# Side-chain requirements of a minibinder against a Streptomyces SsgA family regulator

The target is an SsgA family sporulation/cell division regulator from Streptomyces.

Target sequence: MSSVIHDHARARLVTDARDLPVVPVELRFDSADSPAAVRIAYPGGTEWSVERELLERGLRYPVEQDGWRIWPCGRVQVVVERHDTAGVDVVQFDCAPLVRFLRRTHQEAPRHQEAPHREAPKTETARA

Starting binder sequence: MDIEKVIREIRELFRRASDSEEFREIGREFREWVEEYRRAPPKTAKERTRMGWGLEYVYWALEEALARQ

All structures and outcomes described here are computed rather than measured, with each predicted complex scored at its interface.

## The second helix and its neighbours on the third

The first variant carries Glu32Lys, in the binder's second helix, where the original glutamate lies close to the like-charged Glu64 of the target. It scores far above the starting design. Lys32 forms a salt bridge with target Glu64, and turning repulsion into attraction probably outweighs the lysine's proximity to target Arg69. This variant becomes the template, the design on which further edits are made.

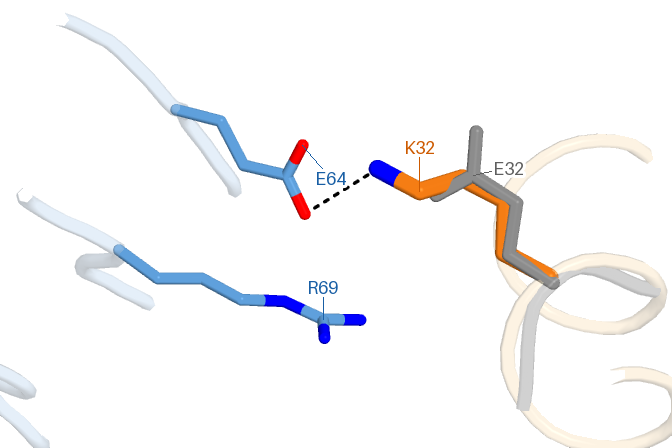
Glu32Lys beside target Glu64 and Arg69, with the old side chain in gray, the new one in orange and target residues in blue. Throughout, dashed lines are the polar contacts of just the one model drawn; the text counts only contacts that most of the models share.

The next variant combines Glu36Lys with Tyr57Trp. In the template, Glu36 forms a salt bridge with target Arg69, while Tyr57, on the third helix, rests against target Pro62 and Pro72. The pair scores far below the template and is dropped. Trp57 still meets both prolines, but Lys36 has no stable partner, and the bridge from binder Lys32 to target Glu64 disappears. The contacts implicate the charge reversal, although this variant cannot separate the edits.

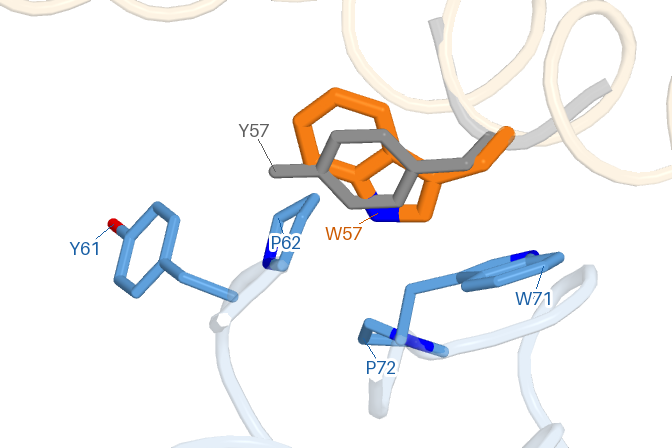
Tyr57Trp with target Tyr61, Pro62, Trp71 and Pro72.

Made alone, Glu36Lys replaces the same partner of target Arg69 while leaving binder Tyr57 in place. This variant also scores far below the template. Both salt bridges are again lost, and target Trp71 now lies against binder Trp53 instead of Trp33. The reversal is thus damaging by itself, plausibly because a lysine cannot pair with the target's arginine and the neighbouring contacts shift as a result.

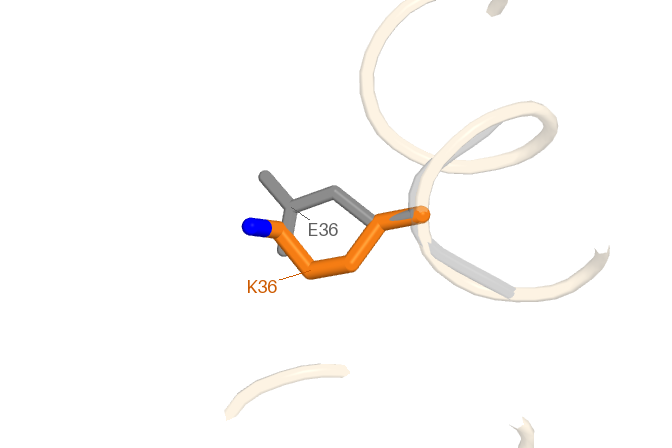
Glu36Lys, with the old binder laid onto the new pose and no target residue near enough to draw.

Glu36Asp shortens the acid that pairs with target Arg69, and the accompanying Trp60Glu replaces a third-helix ring lying against target Arg75. Together they score far below the template. Asp36 makes no lasting contact, Glu60 only grazes target Gly74 and Arg75, and binder Trp33 leaves target Arg69 and Trp71. Aspartate may be too short to maintain the bridge, though either edit could contribute.

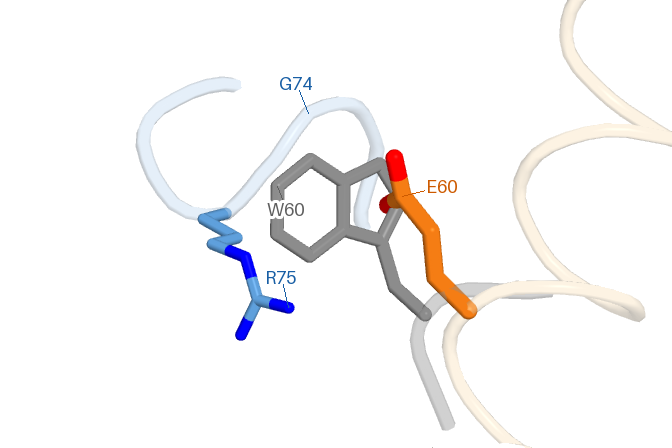
Trp60Glu with target Gly74 and Arg75.

Trp33Phe is paired with Val58Ile. Binder Trp33 lies against target Arg69 and Trp71, whereas Val58 has no consistent contact with the target. The variant scores far below the template, and its placement is too uncertain for contacts to be read. The smaller ring may cover the arginine and tryptophan less well than an indole does, but an effect of Ile58 cannot be excluded.

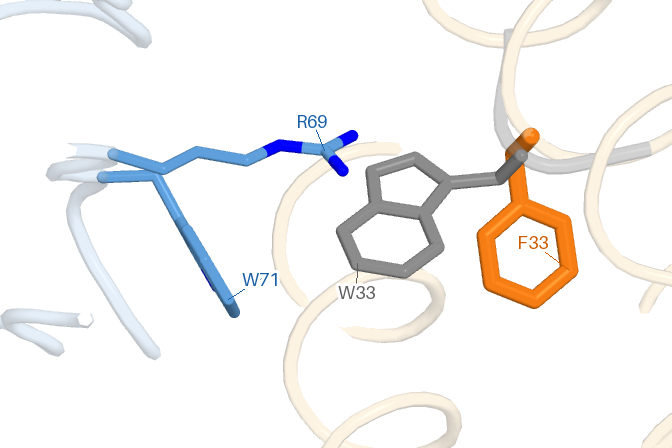
Trp33Phe with target Arg69 and Trp71, the variant laid onto the earlier design's pose.

## The Asp16 loop and the strand surface around Trp71

Ala45Lys lengthens a residue at the start of the binder's third helix, where alanine touches target Asp16. The variant scores above the template and takes its place. Lys45 makes a backbone hydrogen bond to Asp16 and extends along the target loop from Asp16 through Ala17 to Arg18. No salt bridge appears, so the gain may come from a closer fit to the loop.

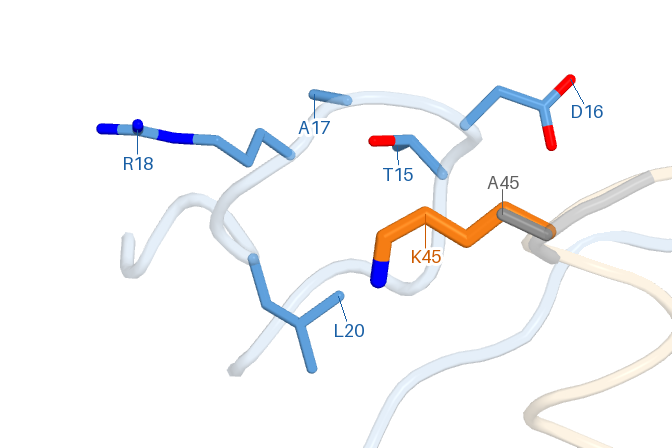
Ala45Lys with target Thr15, Asp16, Ala17, Arg18 and Leu20, the old binder laid onto the new pose.

Further along that helix, Trp53Tyr is combined with Glu56Ile. Trp53 covers a largely nonpolar patch formed by target Val14, Leu20, Cys73, Val79 and Gln92, while Glu56 has no regular partner. The result scores far below the template, and no reliable binding arrangement emerges. A tyrosine hydroxyl might be poorly accommodated in this patch, but replacing the glutamate with a β-branched, nonpolar residue could also be responsible.

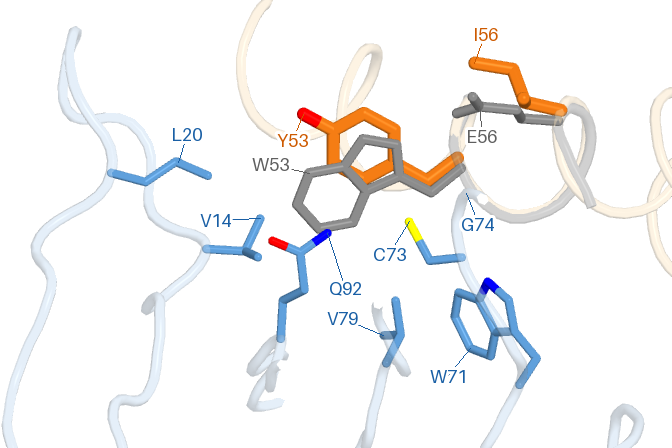
Trp53Tyr and Glu56Ile with target Val14, Leu20, Trp71, Cys73, Gly74, Val79 and Gln92, the variant laid onto the earlier design's pose.

Lys45Leu removes the charge from the side chain running along target Asp16, Ala17 and Arg18. It scores about level with the template, which keeps its lysine. Leucine retains the backbone hydrogen bond and the contacts with Asp16 and Arg18, suggesting that positive charge matters little here.

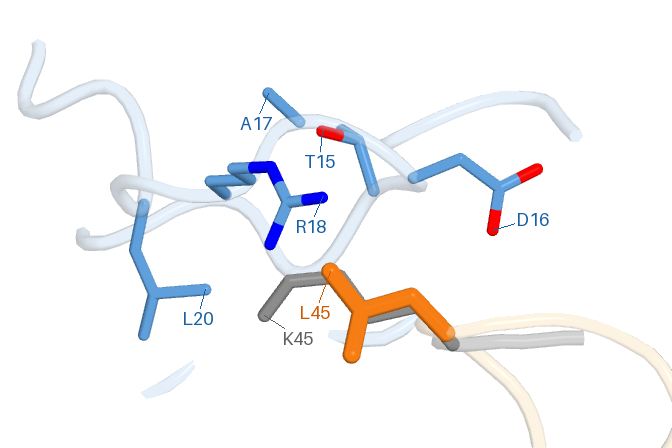
Lys45Leu with target Thr15, Asp16, Ala17, Arg18 and Leu20.

Tyr57Glu puts an acid in place of the ring that rests on target Pro62 and Pro72. The score falls far below that of the template. The binder adopts a different pose, in which Glu57 only brushes Pro62. Proline rings associate readily with aromatic faces, and a carboxylate is probably a poor substitute for that surface.

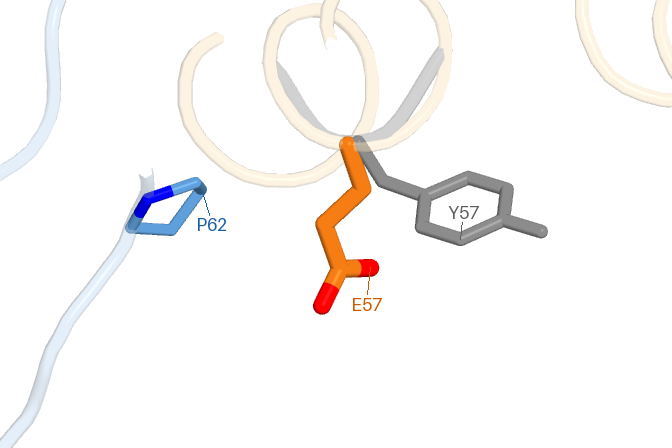
Tyr57Glu with target Pro62, the old binder laid onto the new pose.

Trp33Glu exchanges the indole lying on target Arg69 and Trp71 for an acid that could, in principle, pair with the arginine. This variant scores far below the template. The prediction does not settle on a trustworthy pose, so the explanation is tentative, but complementary charge seems unable to replace the broad ring.

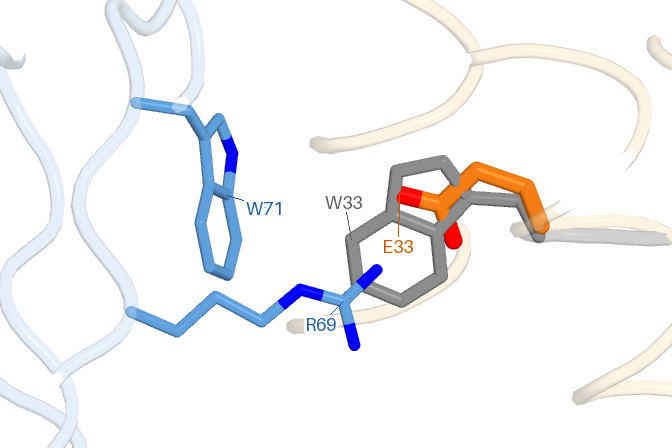
Trp33Glu with target Arg69 and Trp71, the variant laid onto the earlier design's pose.

The same Trp33Glu edit is next joined by Thr44Arg, in a binder loop where threonine makes only glancing contact with target Asp16. Again the variant scores far below the template. Its position on the target remains uncertain, and the added arginine evidently does not make up for removing the indole from target Arg69 and Trp71.

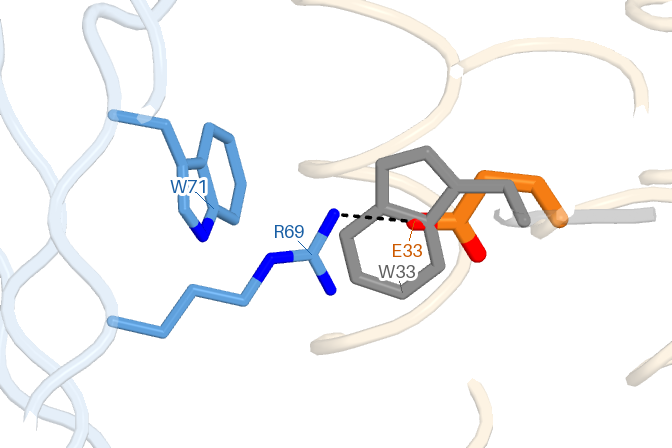
Trp33Glu with target Arg69 and Trp71.

Trp53Leu and Tyr59Leu replace two aromatic residues of the third helix. Trp53 contacts target Val14, Leu20, Cys73, Val79 and Gln92, while Tyr59 has no persistent contact. The pair scores above the template, and both edits are carried forward. Leu53 sits against target Val79 and makes a backbone hydrogen bond to target Trp71, binder Trp60 regains contact with target Arg75, and Leu59 remains without a partner. A compact leucine may let the helix seat more closely on the strands, although neither edit is tested alone.

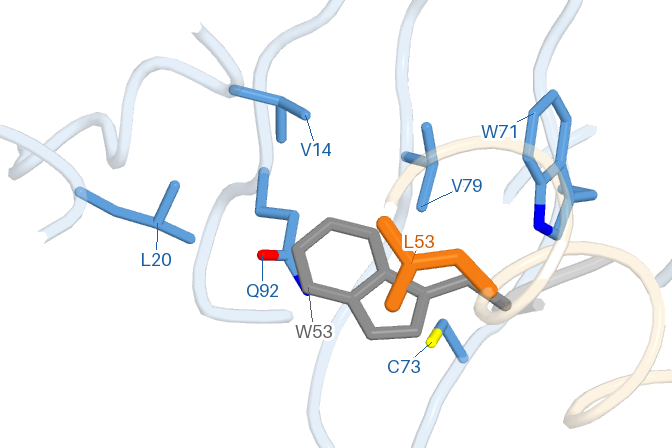
Trp53Leu with target Val14, Leu20, Trp71, Cys73, Val79 and Gln92.

## The flanks of the site: Val88, Arg75 and the surrounding loops

Lys46Asn alters a binder residue that links two parts of the target. The lysine lies against Val14 and Thr15, makes a backbone hydrogen bond to Asp16, and also hydrogen-bonds to the backbone of Val88. The variant scores far below the template and cannot be placed with confidence. Asparagine is probably too short to lie along the loop and still reach Val88.

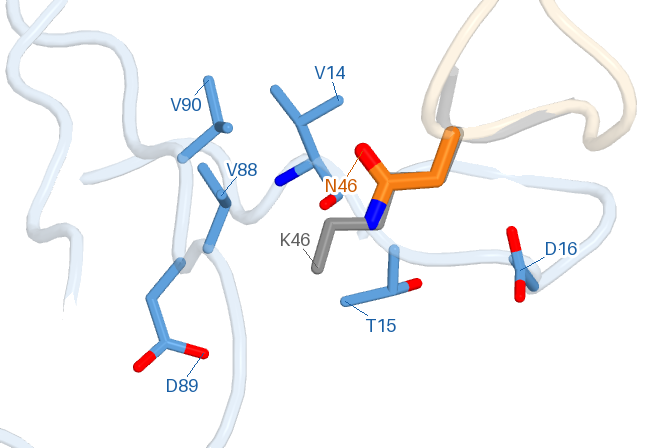
Lys46Asn with target Val14, Thr15, Asp16, Val88, Asp89 and Val90.

Trp60Asp substitutes a small acid for the ring resting on target Arg75. The score is essentially unchanged, and the template keeps Trp60. Asp60 hydrogen-bonds to the backbone of target Gly74, which may offset the lost packing. This tolerance hints that Glu36Asp was the costlier edit in the earlier pairing with Trp60Glu, although both the acid and the template differ.

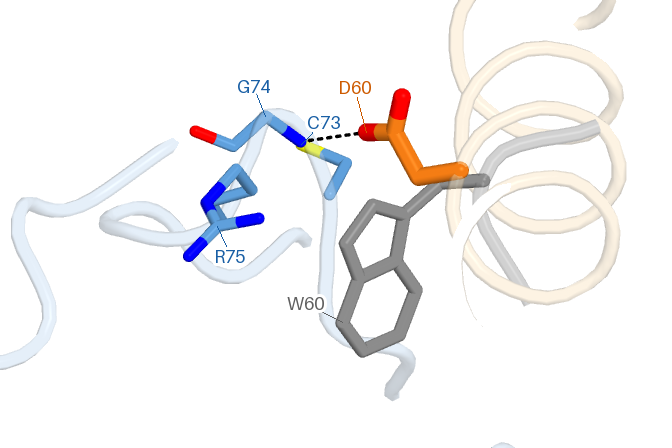
Trp60Asp with target Cys73, Gly74 and Arg75.

With Lys46Arg, a guanidinium group replaces the amine of the residue spanning target Val14, Thr15, Asp16 and Val88. The variant scores on a par with the template and is not adopted. Arg46 preserves both hydrogen bonds and the loop contacts, and also leans on Asp16. Taken with the asparagine result, this suggests that the position needs a long hydrogen-bond donor, perhaps a positively charged one.

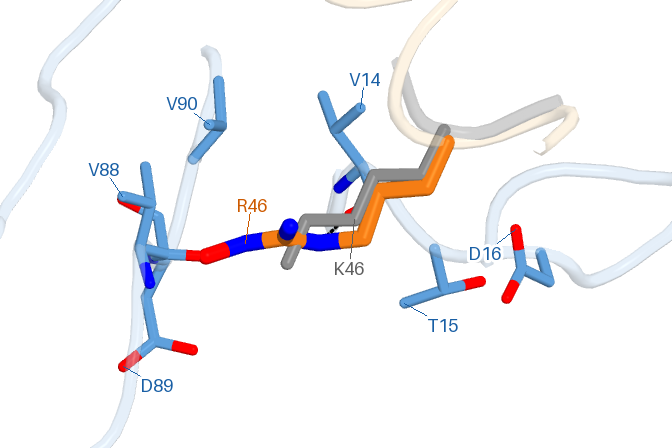
Lys46Arg with target Val14, Thr15, Asp16, Val88, Asp89 and Val90.

On the binder's second helix, Glu29Ser shortens a residue that touches target Pro62 and forms a salt bridge with target Arg69. It scores below the template, so glutamate stays. Serine loses the bridge and scarcely reaches Pro62, which suggests that both the length and the charge of glutamate are useful.

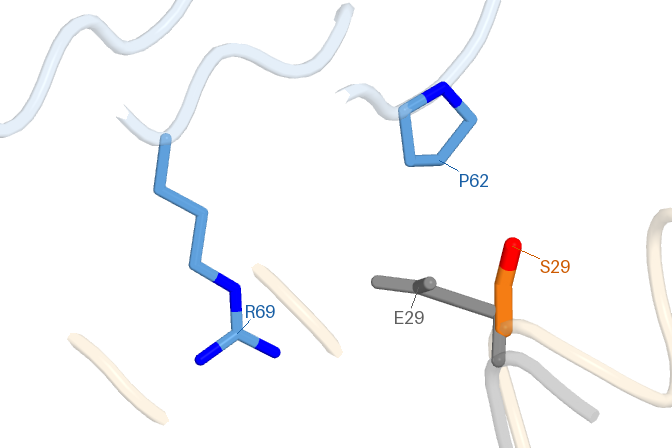
Glu29Ser with target Pro62 and Arg69.

Lys45Pro places a cyclic residue where lysine follows target Asp16, Ala17 and Arg18 and makes its backbone hydrogen bond. The variant scores about the same as the template, which is retained. Pro45 touches only Asp16 and lacks the hydrogen bond, while binder Lys46 gains packing against Asp16. Proline is often well tolerated in the first turn of a helix, and this, with the added contact, may balance the losses.

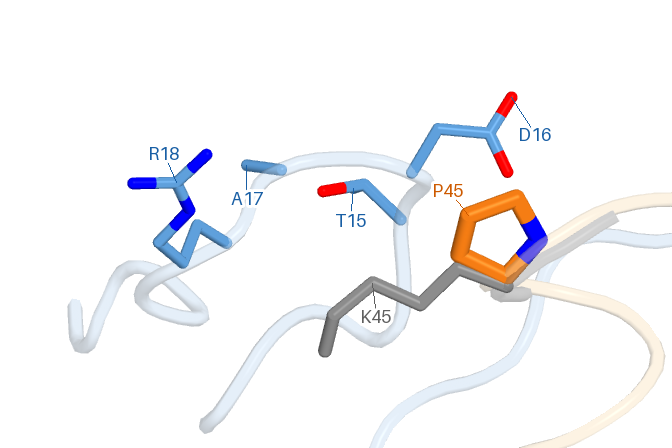
Lys45Pro with target Thr15, Asp16, Ala17 and Arg18.

Glu64Val edits the binder's own Glu64, which forms a salt bridge with target Arg75 late in the third helix. It scores neither clearly above nor below the template and is not carried forward. Valine makes no sustained contact, so the bridge appears to contribute little, as is common for ion pairs at the edge of an interface.

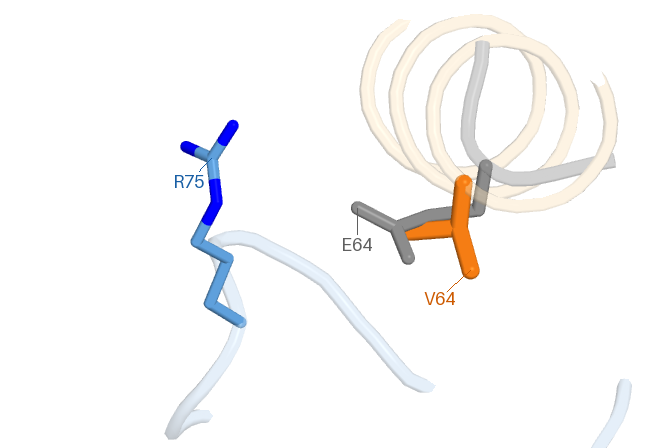
Glu64Val on the binder, with target Arg75.

## The interface as a whole

The best design combines Glu32Lys, Ala45Lys, Trp53Leu and Tyr59Leu. It scores far above the starting design, and its interface is predicted with confidence.

Its sequence is: MDIEKVIREIRELFRRASDSEEFREIGREFRKWVEEYRRAPPKTKKERTRMGLGLEYVLWALEEALARQ

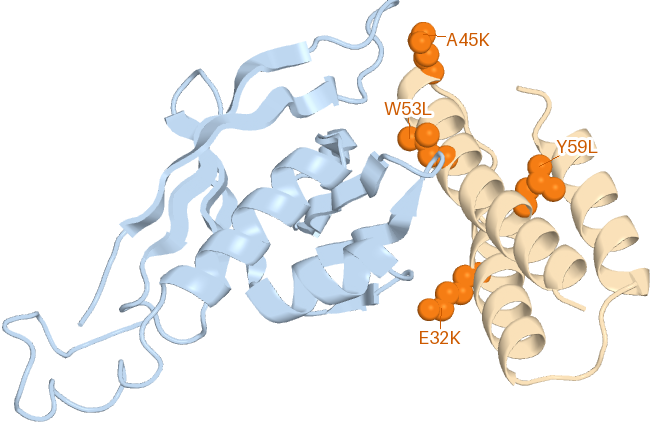
The whole final complex, with the target in pale blue, the binder in pale orange and side chains that differ from the start as orange spheres.

On the binder's second helix, the predictions favor glutamates at positions 29 and 36, both paired with target Arg69, and between them a tryptophan at 33 covering target Arg69 and Trp71. At position 32 they strongly prefer lysine to glutamate. Its bridge to target Glu64 is not among the steady contacts of the best design, so avoiding repulsion may matter as much as forming the pair.

On the third helix, they favor a long, basic side chain at 46, either lysine or arginine, to join the target's Asp16 loop to Val88, and an aromatic ring such as tyrosine at 57, against target Pro62, Trp71 and Pro72. Leucine suits position 53 beside target Val79, at least in the company of Leu59. Binder Thr49 touches target Val14, and binder Arg50 lies on target Val90 and pairs with target Glu81, but neither position is varied. There is more freedom at 45, where lysine scores above alanine and leucine or proline does about as well as lysine, and at 60 and 64, which accept aspartate and valine respectively.

The edits to avoid, because they are predicted to weaken binding, are reversing the charge at 36, shortening 29 to serine or 46 to asparagine, and replacing the ring at 33 or 57 with glutamate. Phenylalanine at 33, aspartate at 36 and tyrosine at 53 also warrant caution, although each is seen only alongside a second edit.